# Fitting a minibinder to an Lrp/AsnC family regulator

An exposed tryptophan and a few isoleucines offer a binder something greasy to cover, but on this site they lie among glutamates, arginines, a lysine and polar backbone groups. The chemical problem was to bury the nonpolar surface without stranding those neighbors away from water and without a partner.

The target was an Lrp/AsnC family transcriptional regulator from a Candidatus Bathyarchaeota archaeon, possibly just one domain of it. Structures and outcomes alike were computed rather than measured, so each ranking reflects a prediction about the variant's interface.

Target sequence: MPMAFVLINVEIGGEEEVMKNLKQIEEVKEAYLLFGVYDIIAKVEAEDRQRVEEIIIWKIRKFDKVRQTITNWVHTGFDKRKEQS

Starting minibinder, 94 residues: SAEEERVAAIERELFRHASRILRASDQAQLYRQFPENRAKQREYFDIAVTAYRELIRYVRALGDEELPAEVREHAQDVLDNMGRIPGLSEAADQ

Predicted structure:
Amino acid sequence: MPMAFVLINVEIGGEEEVMKNLKQIEEVKEAYLLFGVYDIIAKVEAEDRQRVEEIIIWKIRKFDKVRQTITNWVHTGFDKRKEQS
Amino acid sequence: SAEEERVAAIERELFRHASRILRASDQAQLYRQFPENRAKQREYFDIAVTAYRELIRYVRALGDEELPAEVREHAQDVLDNMGRIPGLSEAADQ
């Protein structure tokens, strides 16, 4: 399934609000607050690439406190937690 | 209905424009991190600016149609959202 890691910058003080909003999106499988130049990283996974882009364009980028997003598409990888289940 | 079909077509076109802008802008941002990639960063940034100008023209052309207010607001929101990408609106206004 197509998957992207989205780096997100938020307005100062908006981190908790954006995290709550991300959690409501079914296709957002994981999200973490970061230390560094980006505030949040979110894992978006869906049935096709267009749906991943729809989540970013129509949902994530429309959140009031989201200033910017940068999409990193996944080529390959592993998840040991899925391998154990 | 014909109106519902027209609105769906507009939504698809807005998405296509936004997707083209973001794909190019994301590449430019990733290349920006390293000085040795400044030519590629500029190339992708210029592609994003061109795509953004196309979105501007598309949204302006919609102004000649009789459309529901929420469709016009949505189109303008998409344009505004893309215009917040750093440097994009400034470069398009040159």
């Amino acid at each position: 399934m197509p998957m992207a890691f989205v780096l997100i910058n938020v307005e100062i003080g908006g981190e908790e609000e954006v995290m709550k909003n991300l959690k409501q999106i079914e296709e957002v499988k994981e999200a973490y607050l970061l230390f560094g130049v980006y505030d949040i990283i979110a894992k978006v996974e869906a049935e096709d690439r267009q749906r991943v882009e729809e989540i970013i364009i129509w949902k994530i980028r429309k959140f009031d406190k989201v200033r910017q997003t940068i999409t990193n598409w996944v080529h390959t990888g592993f998840d040991k937690r899925k391998e154990q289940s | 209905s014909a109106e519902e079909e027209r609105v769906a077509a507009i939504e698809r076109e807005l998405f296509r424009h936004a997707s083209r802008i973001l794909r190019a802008s994301d590449q430019a941002q990733l290349y920006r991190q390293f000085p040795e990639n400044r030519a590629k960063q500029r190339e992708y940034f210029d592609i994003a600016v061109t795509a953004y100008r196309e979105l501007i023209r598309y949204v302006r052309a919609l102004g000649d149609e009789e459309l529901p207010a929420e469709v016009r607001e949505h189109a303008q929101d998409v344009l505004d959202n893309m215009g917040r990408i750093p440097g994009l609106s400034e470069a398009a206004d040159q």

The binder began with its first and third helices against the site. A script chose the replacements, all in the binder, and each variant was built on and compared with the baseline, meaning the best design up to that point.

1. I85Q ranked better and became the baseline. In the loop after helix 3, isoleucine had only grazed target R61 and Q68, whereas glutamine made a hydrogen bond to R61. An amide oxygen is a natural acceptor for arginine, which probably explains the gain, even though binder D26 stopped packing against target T71.

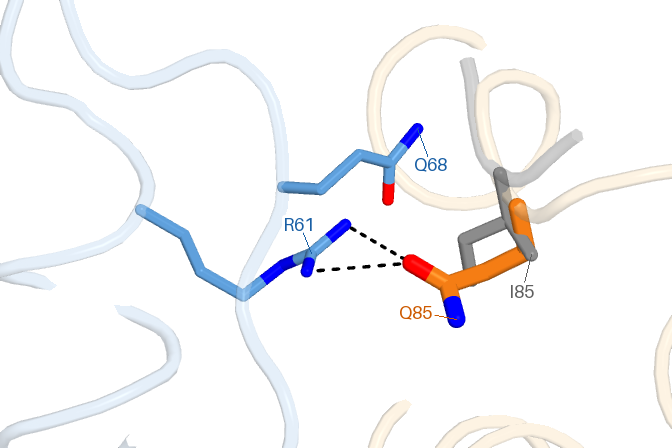
I85Q beside target R61 and Q68, with the old side chain in gray, the new one in orange and target residues in blue. Each close-up shows one of several predicted models, with close polar atoms joined by dashes; only those that persist from model to model count as bonds in the text.

2. E11Q, D26I and Q85E together ranked far worse. The model could not place this binder with confidence, leaving no new contacts to read. Binder E11 had rested on target W58, D26 had lain against target I70 and hydrogen-bonded to the T71 backbone, and Q85 had engaged target R61. An isoleucine side chain cannot make D26's bond, but any of the three replacements could have contributed.

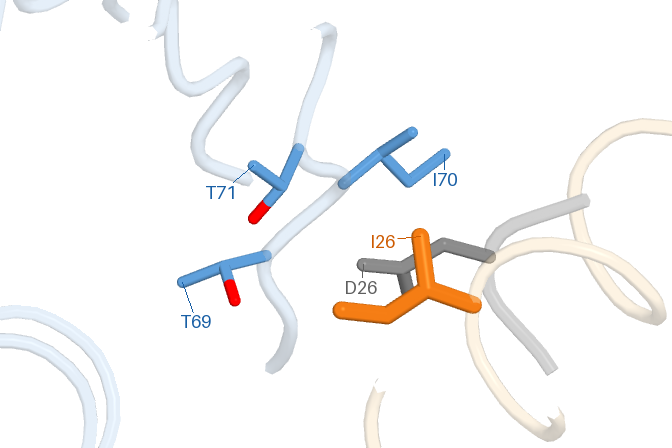
D26I with target T69, I70 and T71.

3. D26S, N81Y and M82K also ranked far worse, with no reliable pose. Binder N81, on helix 3, had made several hydrogen bonds with target R61, and M82 had brushed the same residue. A bulky tyrosine and a positive lysine may have been awkward neighbors for that arginine, while serine at 26 may have fallen short of the target's strand.

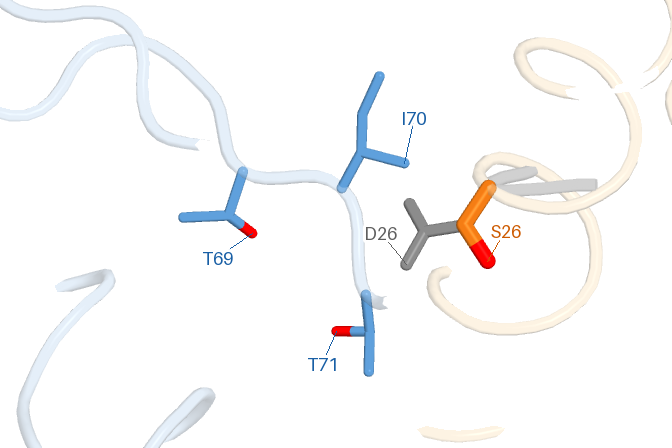
D26S laid onto the earlier design's pose, with target T69, I70 and T71.

4. With S25T alone, the design ranked worse. Neither residue at this helix 1 position touched the target consistently, but nearby contacts shifted. Binder D26 and L30 came off target I70, L22 traded target R61 for I56, and Q29 found a hydrogen bond to target Y38. Threonine's branching may have disturbed the helix, though the contacts gave no clear explanation.

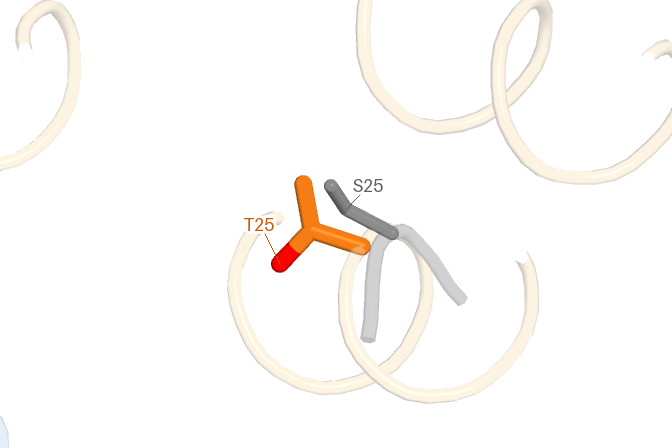
S25T, with no target residue close enough to be drawn.

5. The combination of A18R, D26N and Q85D ranked far worse, and its position on the target was uncertain. Binder A18 had sat against target I57, a nonpolar spot where a long, charged arginine might struggle to fit. The other replacements neutralized D26 and shortened the side chain that had reached target R61, so no single cause stood out.

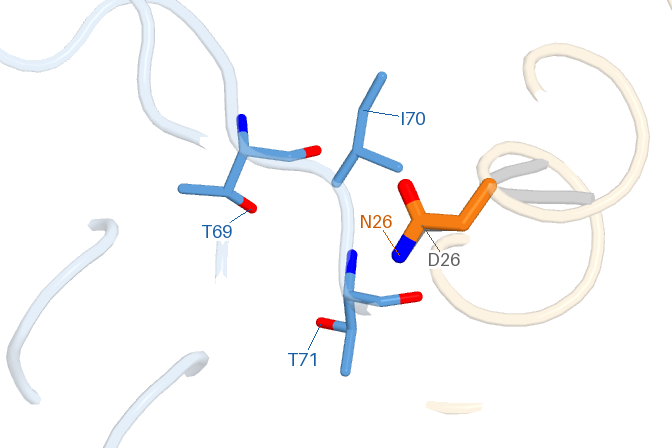
D26N laid onto the earlier design's pose, with target T69, I70 and T71.

6. F15V, S19I and L22E, all on helix 1, ranked far worse and yielded no dependable complex. Binder F15 had stretched across target Q50, E53, E54, I57 and W58. S19 had hydrogen-bonded to target E53, and L22 had covered target I57 and R61. Shrinking the ring, removing the hydroxyl and putting a charge beside an isoleucine were all plausible costs.

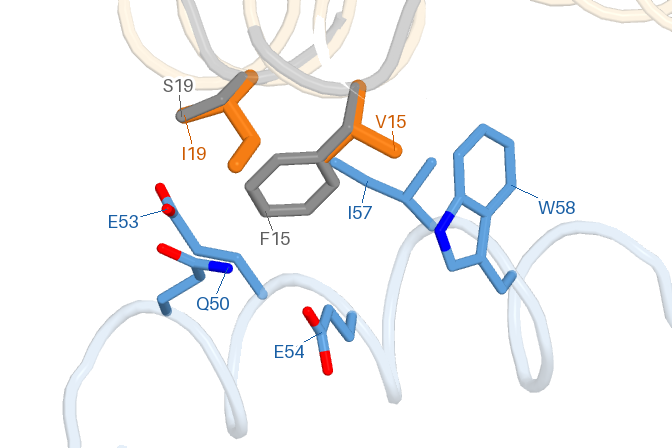
F15V and S19I laid onto the earlier design's pose, with target Q50, E53, E54, I57 and W58.

7. A variant with R23K, H74I and R84P ranked far worse, again without a trustworthy placement. Binder R23 had formed a salt bridge with target E53, and H74 had leaned on target W58. R84, at the end of helix 3, had hydrogen-bonded with target R67 and Q68. Proline lacks both arginine's donors and a backbone NH, making it a reasonable but unproven suspect.

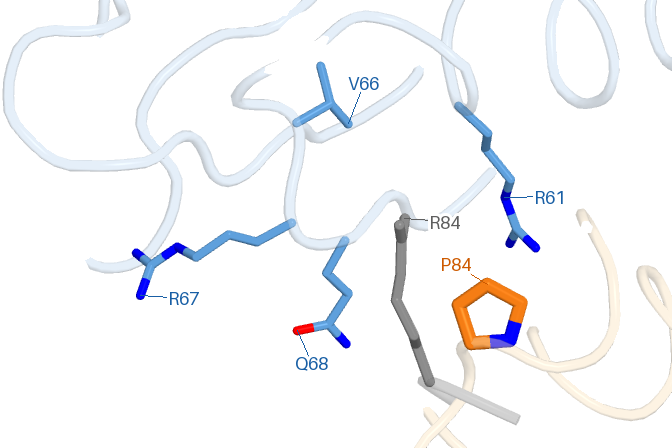
R84P with target R61, V66, R67 and Q68.

8. H74K, M82F and S89R together ranked better, and all three entered the baseline. Lysine kept position 74 against target W58, while phenylalanine turned a glancing contact with target R61 into real packing. Position 89, on helix 4, had no lasting contact before or after. Helix 1 also resettled, with binder L14 taking over from E11 on target W58. Aromatic rings pair well with arginine, so F82 may have helped, but its share was not isolated.

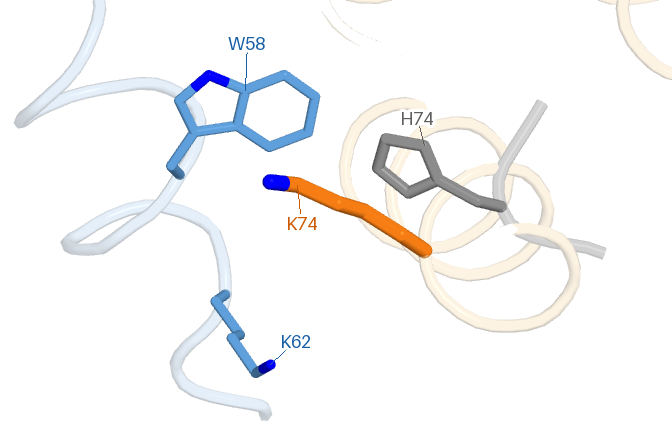
H74K with target W58 and K62.

9. K74Y, D77Y and R84F ranked far worse. In the baseline, binder R84 had by now been donating hydrogen bonds to the backbone of target R61, F63, D64 and V66. Phenylalanine has no side-chain donors and made no stable contact. Binder Y74 left target W58, although Y77 packed against W58 and K62 and added backbone bonds of its own. Those gains apparently did not offset the losses.

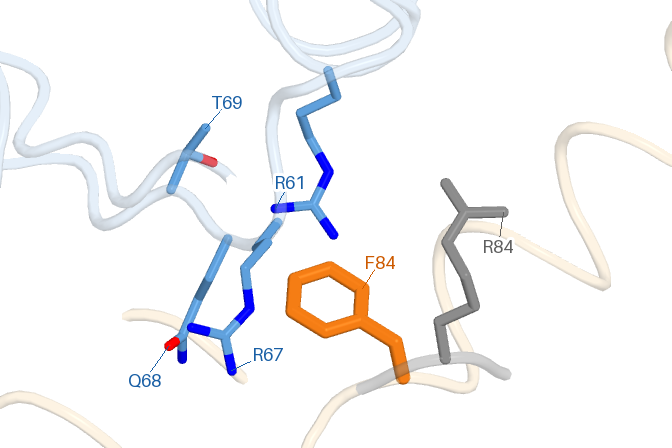
R84F with the old binder laid onto the new pose, showing target R61, R67, Q68 and T69.

10. On its own, F15I ranked far worse. Isoleucine still touched target E54 and W58 but no longer reached Q50, E53 or I57. Across the interface, binder R84 lost part of its hold on the target's loop. Being hydrophobic was evidently not enough at position 15, where the breadth of a flat ring seemed to matter.

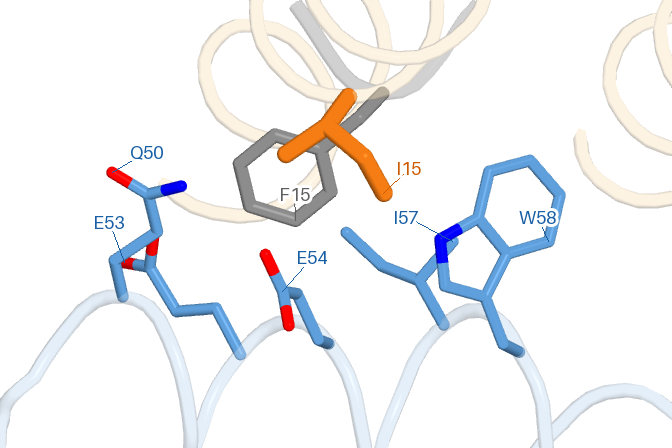
F15I with target Q50, E53, E54, I57 and W58.

11. F15E likewise ranked far worse. Glutamate gained a hydrogen bond to target W58, but it covered the same reduced patch as isoleucine and put a negative charge near target E54. Binder R84 again lost backbone bonds. Repulsion may have added to the damage, though the lost coverage was the common feature.

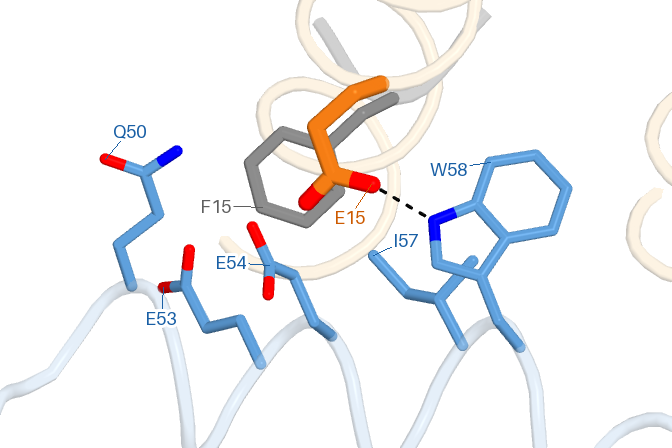
F15E with target Q50, E53, E54, I57 and W58.

12. N81R ranked worse. The arginine kept the packing on target R61, extended it to K62, and hydrogen-bonded to the backbone of K62 and F63. Meanwhile, binder R84 gave up its bonds to the backbone of target R61 and F63. The two binder arginines seemed to compete for one loop, so the new contacts came at the expense of existing ones.

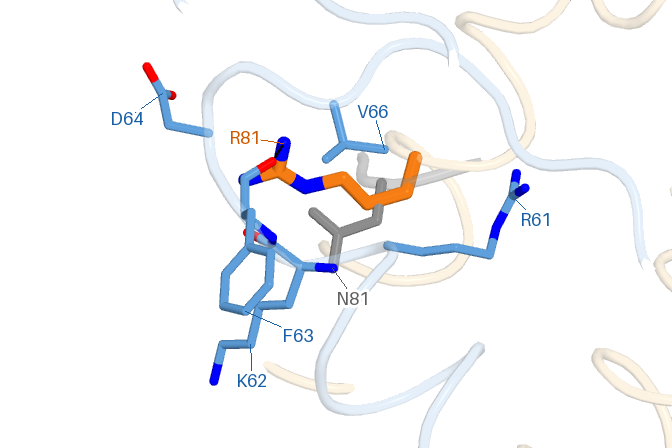
N81R with target R61, K62, F63, D64 and V66.

13. Combining F15R, S19A and S25D gave a variant that ranked far worse. Arginine formed a salt bridge with target E54 but lost the ring's other contacts. Alanine could not keep serine's hydrogen bond to target E53, and binder D25 only skimmed target T69. The result fitted the idea that a charge pair could not substitute for broad coverage at 15, although the other replacements may also have hurt.

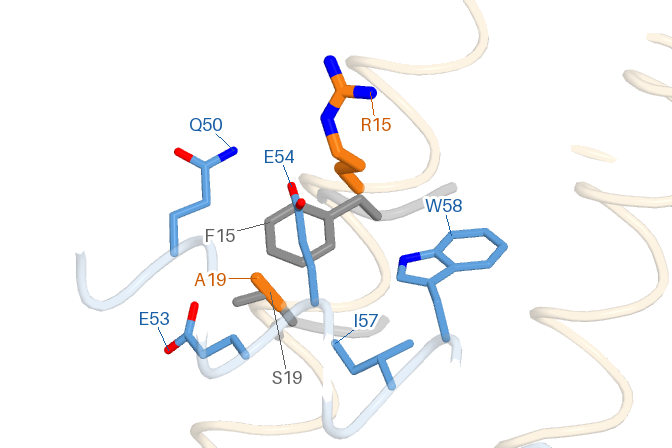
F15R and S19A with target Q50, E53, E54, I57 and W58.

14. R23K ranked about the same, so the baseline kept its arginine. Lysine preserved the salt bridge to target E53, suggesting that either positive side chain could serve. In hindsight, this replacement was an unlikely cause of the drop in variant 7.

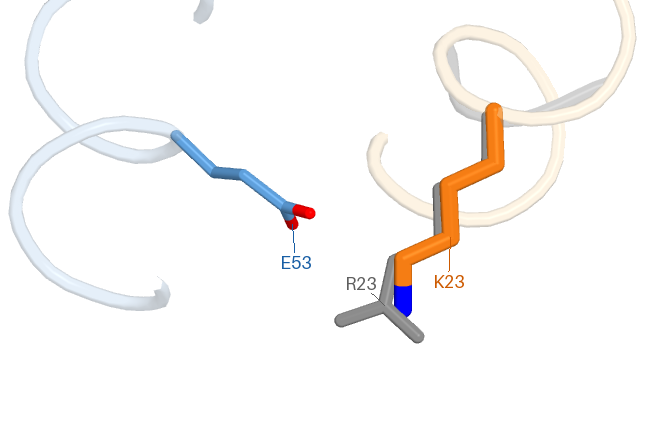
R23K with target E53.

15. F34S, K74D and Q85I ranked worse as a set. Binder loop position 34 had no regular contact with the target either way, and D74 stayed on target W58 while adding a salt bridge to K62. Returning to isoleucine at 85 removed the hydrogen bond to target R61, a backbone bond to R67 and the packing on Q68. That agreed with variant 1, without proving that position 85 caused the whole decline.

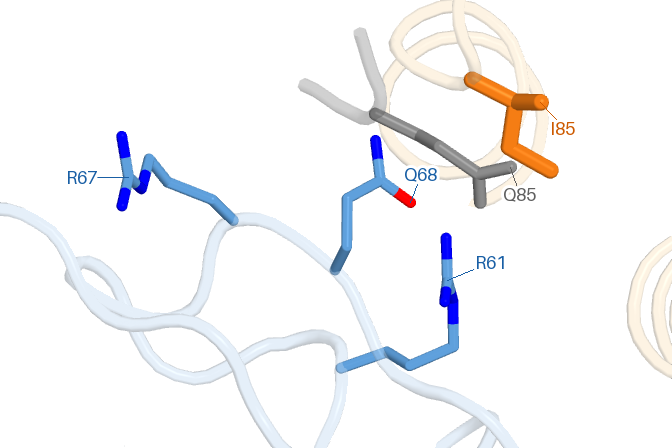
Q85I with target R61, R67 and Q68.

16. F15Y, Q29M and N81S ranked better as a set and were carried into the baseline. Tyrosine retained all of phenylalanine's packing and hydrogen-bonded to target E53, as binder S19 let go of that residue. Methionine offered target I70 a less polar partner than glutamine, and serine stayed against target R61. Each change made chemical sense, but none could be credited separately.

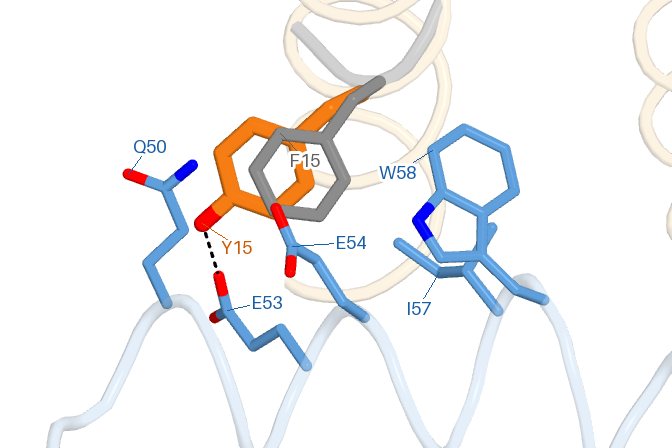
F15Y with target Q50, E53, E54, I57 and W58.

17. E11L, A18G and F82L ranked far worse, and the model found no convincing way to seat the binder. Binder E11 had been only marginally in touch with target W58. Glycine removed the methyl group that had met target I57 and may have loosened helix 1, while leucine took away the ring beside target R61. Either loss could have mattered.

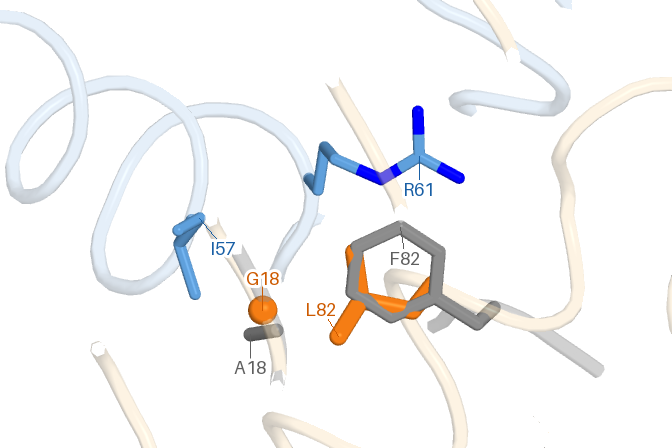
F82L and A18G laid onto the earlier design's pose, with target I57 and R61.

18. With R23H, M29S and S81Q, the design ranked far worse. Histidine, shorter and mostly neutral, lost the salt bridge to target E53. Binder S29 still touched target I70 and added a hydrogen bond to Q68, while Q81 bonded to target R61 and the I57 backbone. Binder R84, however, lost bonds to the backbone of target F63 and D64. As in variant 12, a longer residue at 81 coincided with fewer R84 contacts.

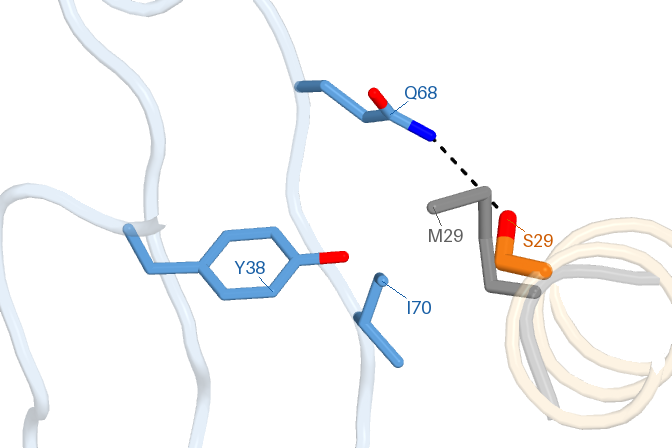
M29S with target Y38, Q68 and I70.

19. Y15N, F82Y and R84S ranked far worse. Asparagine reduced the broad footprint at 15 to a hydrogen bond with target W58, and serine at 84 lost hold of the target's loop altogether. Binder Y82 kept its packing on target R61 and added a hydrogen bond, so the other two replacements were the likelier causes.

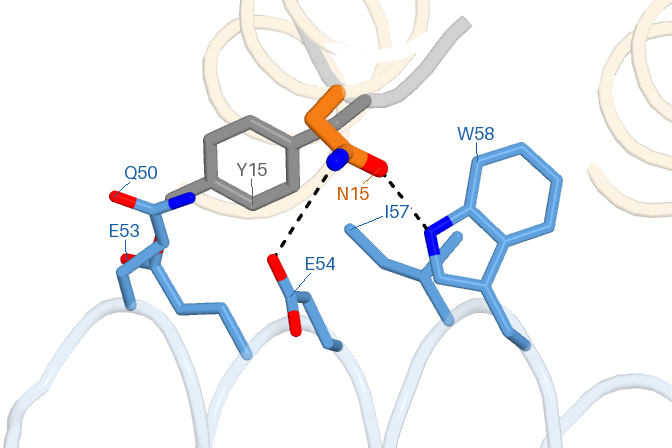
Y15N with target Q50, E53, E54, I57 and W58.

The best design overall was variant 16, which carried F15Y, Q29M, H74K, N81S, M82F, I85Q and S89R. It ranked far better than the start, and its interface was predicted with confidence.

Final sequence: SAEEERVAAIERELYRHASRILRASDQAMLYRQFPENRAKQREYFDIAVTAYRELIRYVRALGDEELPAEVREKAQDVLDSFGRQPGLREAADQ

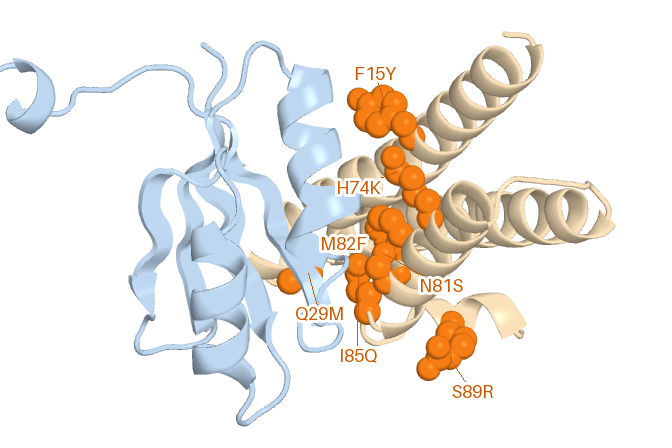
The whole final complex, with the target in pale blue, the binder in pale orange and side chains that differ from the start as orange spheres.

Against the target's helix, the predictions favored an aromatic ring at binder position 15, spanning target Q50, E53, E54, I57 and W58. Binder L14, A18, L22, K74 and V78 completed the cover around target I56, I57 and W58, and arginine or lysine at 23 paired with target E53. Along the target's strand, the best design kept M29 against I70 and D26 hydrogen-bonded to T71, although neither position was tested alone.

Around target R61, the predictions favored glutamine at binder position 85 and, less certainly, a ring at 82 and a small polar residue at 81. Arginine at 84 supplied hydrogen bonds to the backbone of the adjoining target loop, and every variant that replaced it ranked far worse, always alongside other changes. The predictions argued against nonaromatic residues at 15, threonine at 25, arginine at 81, and new polar contacts gained by displacing established ones.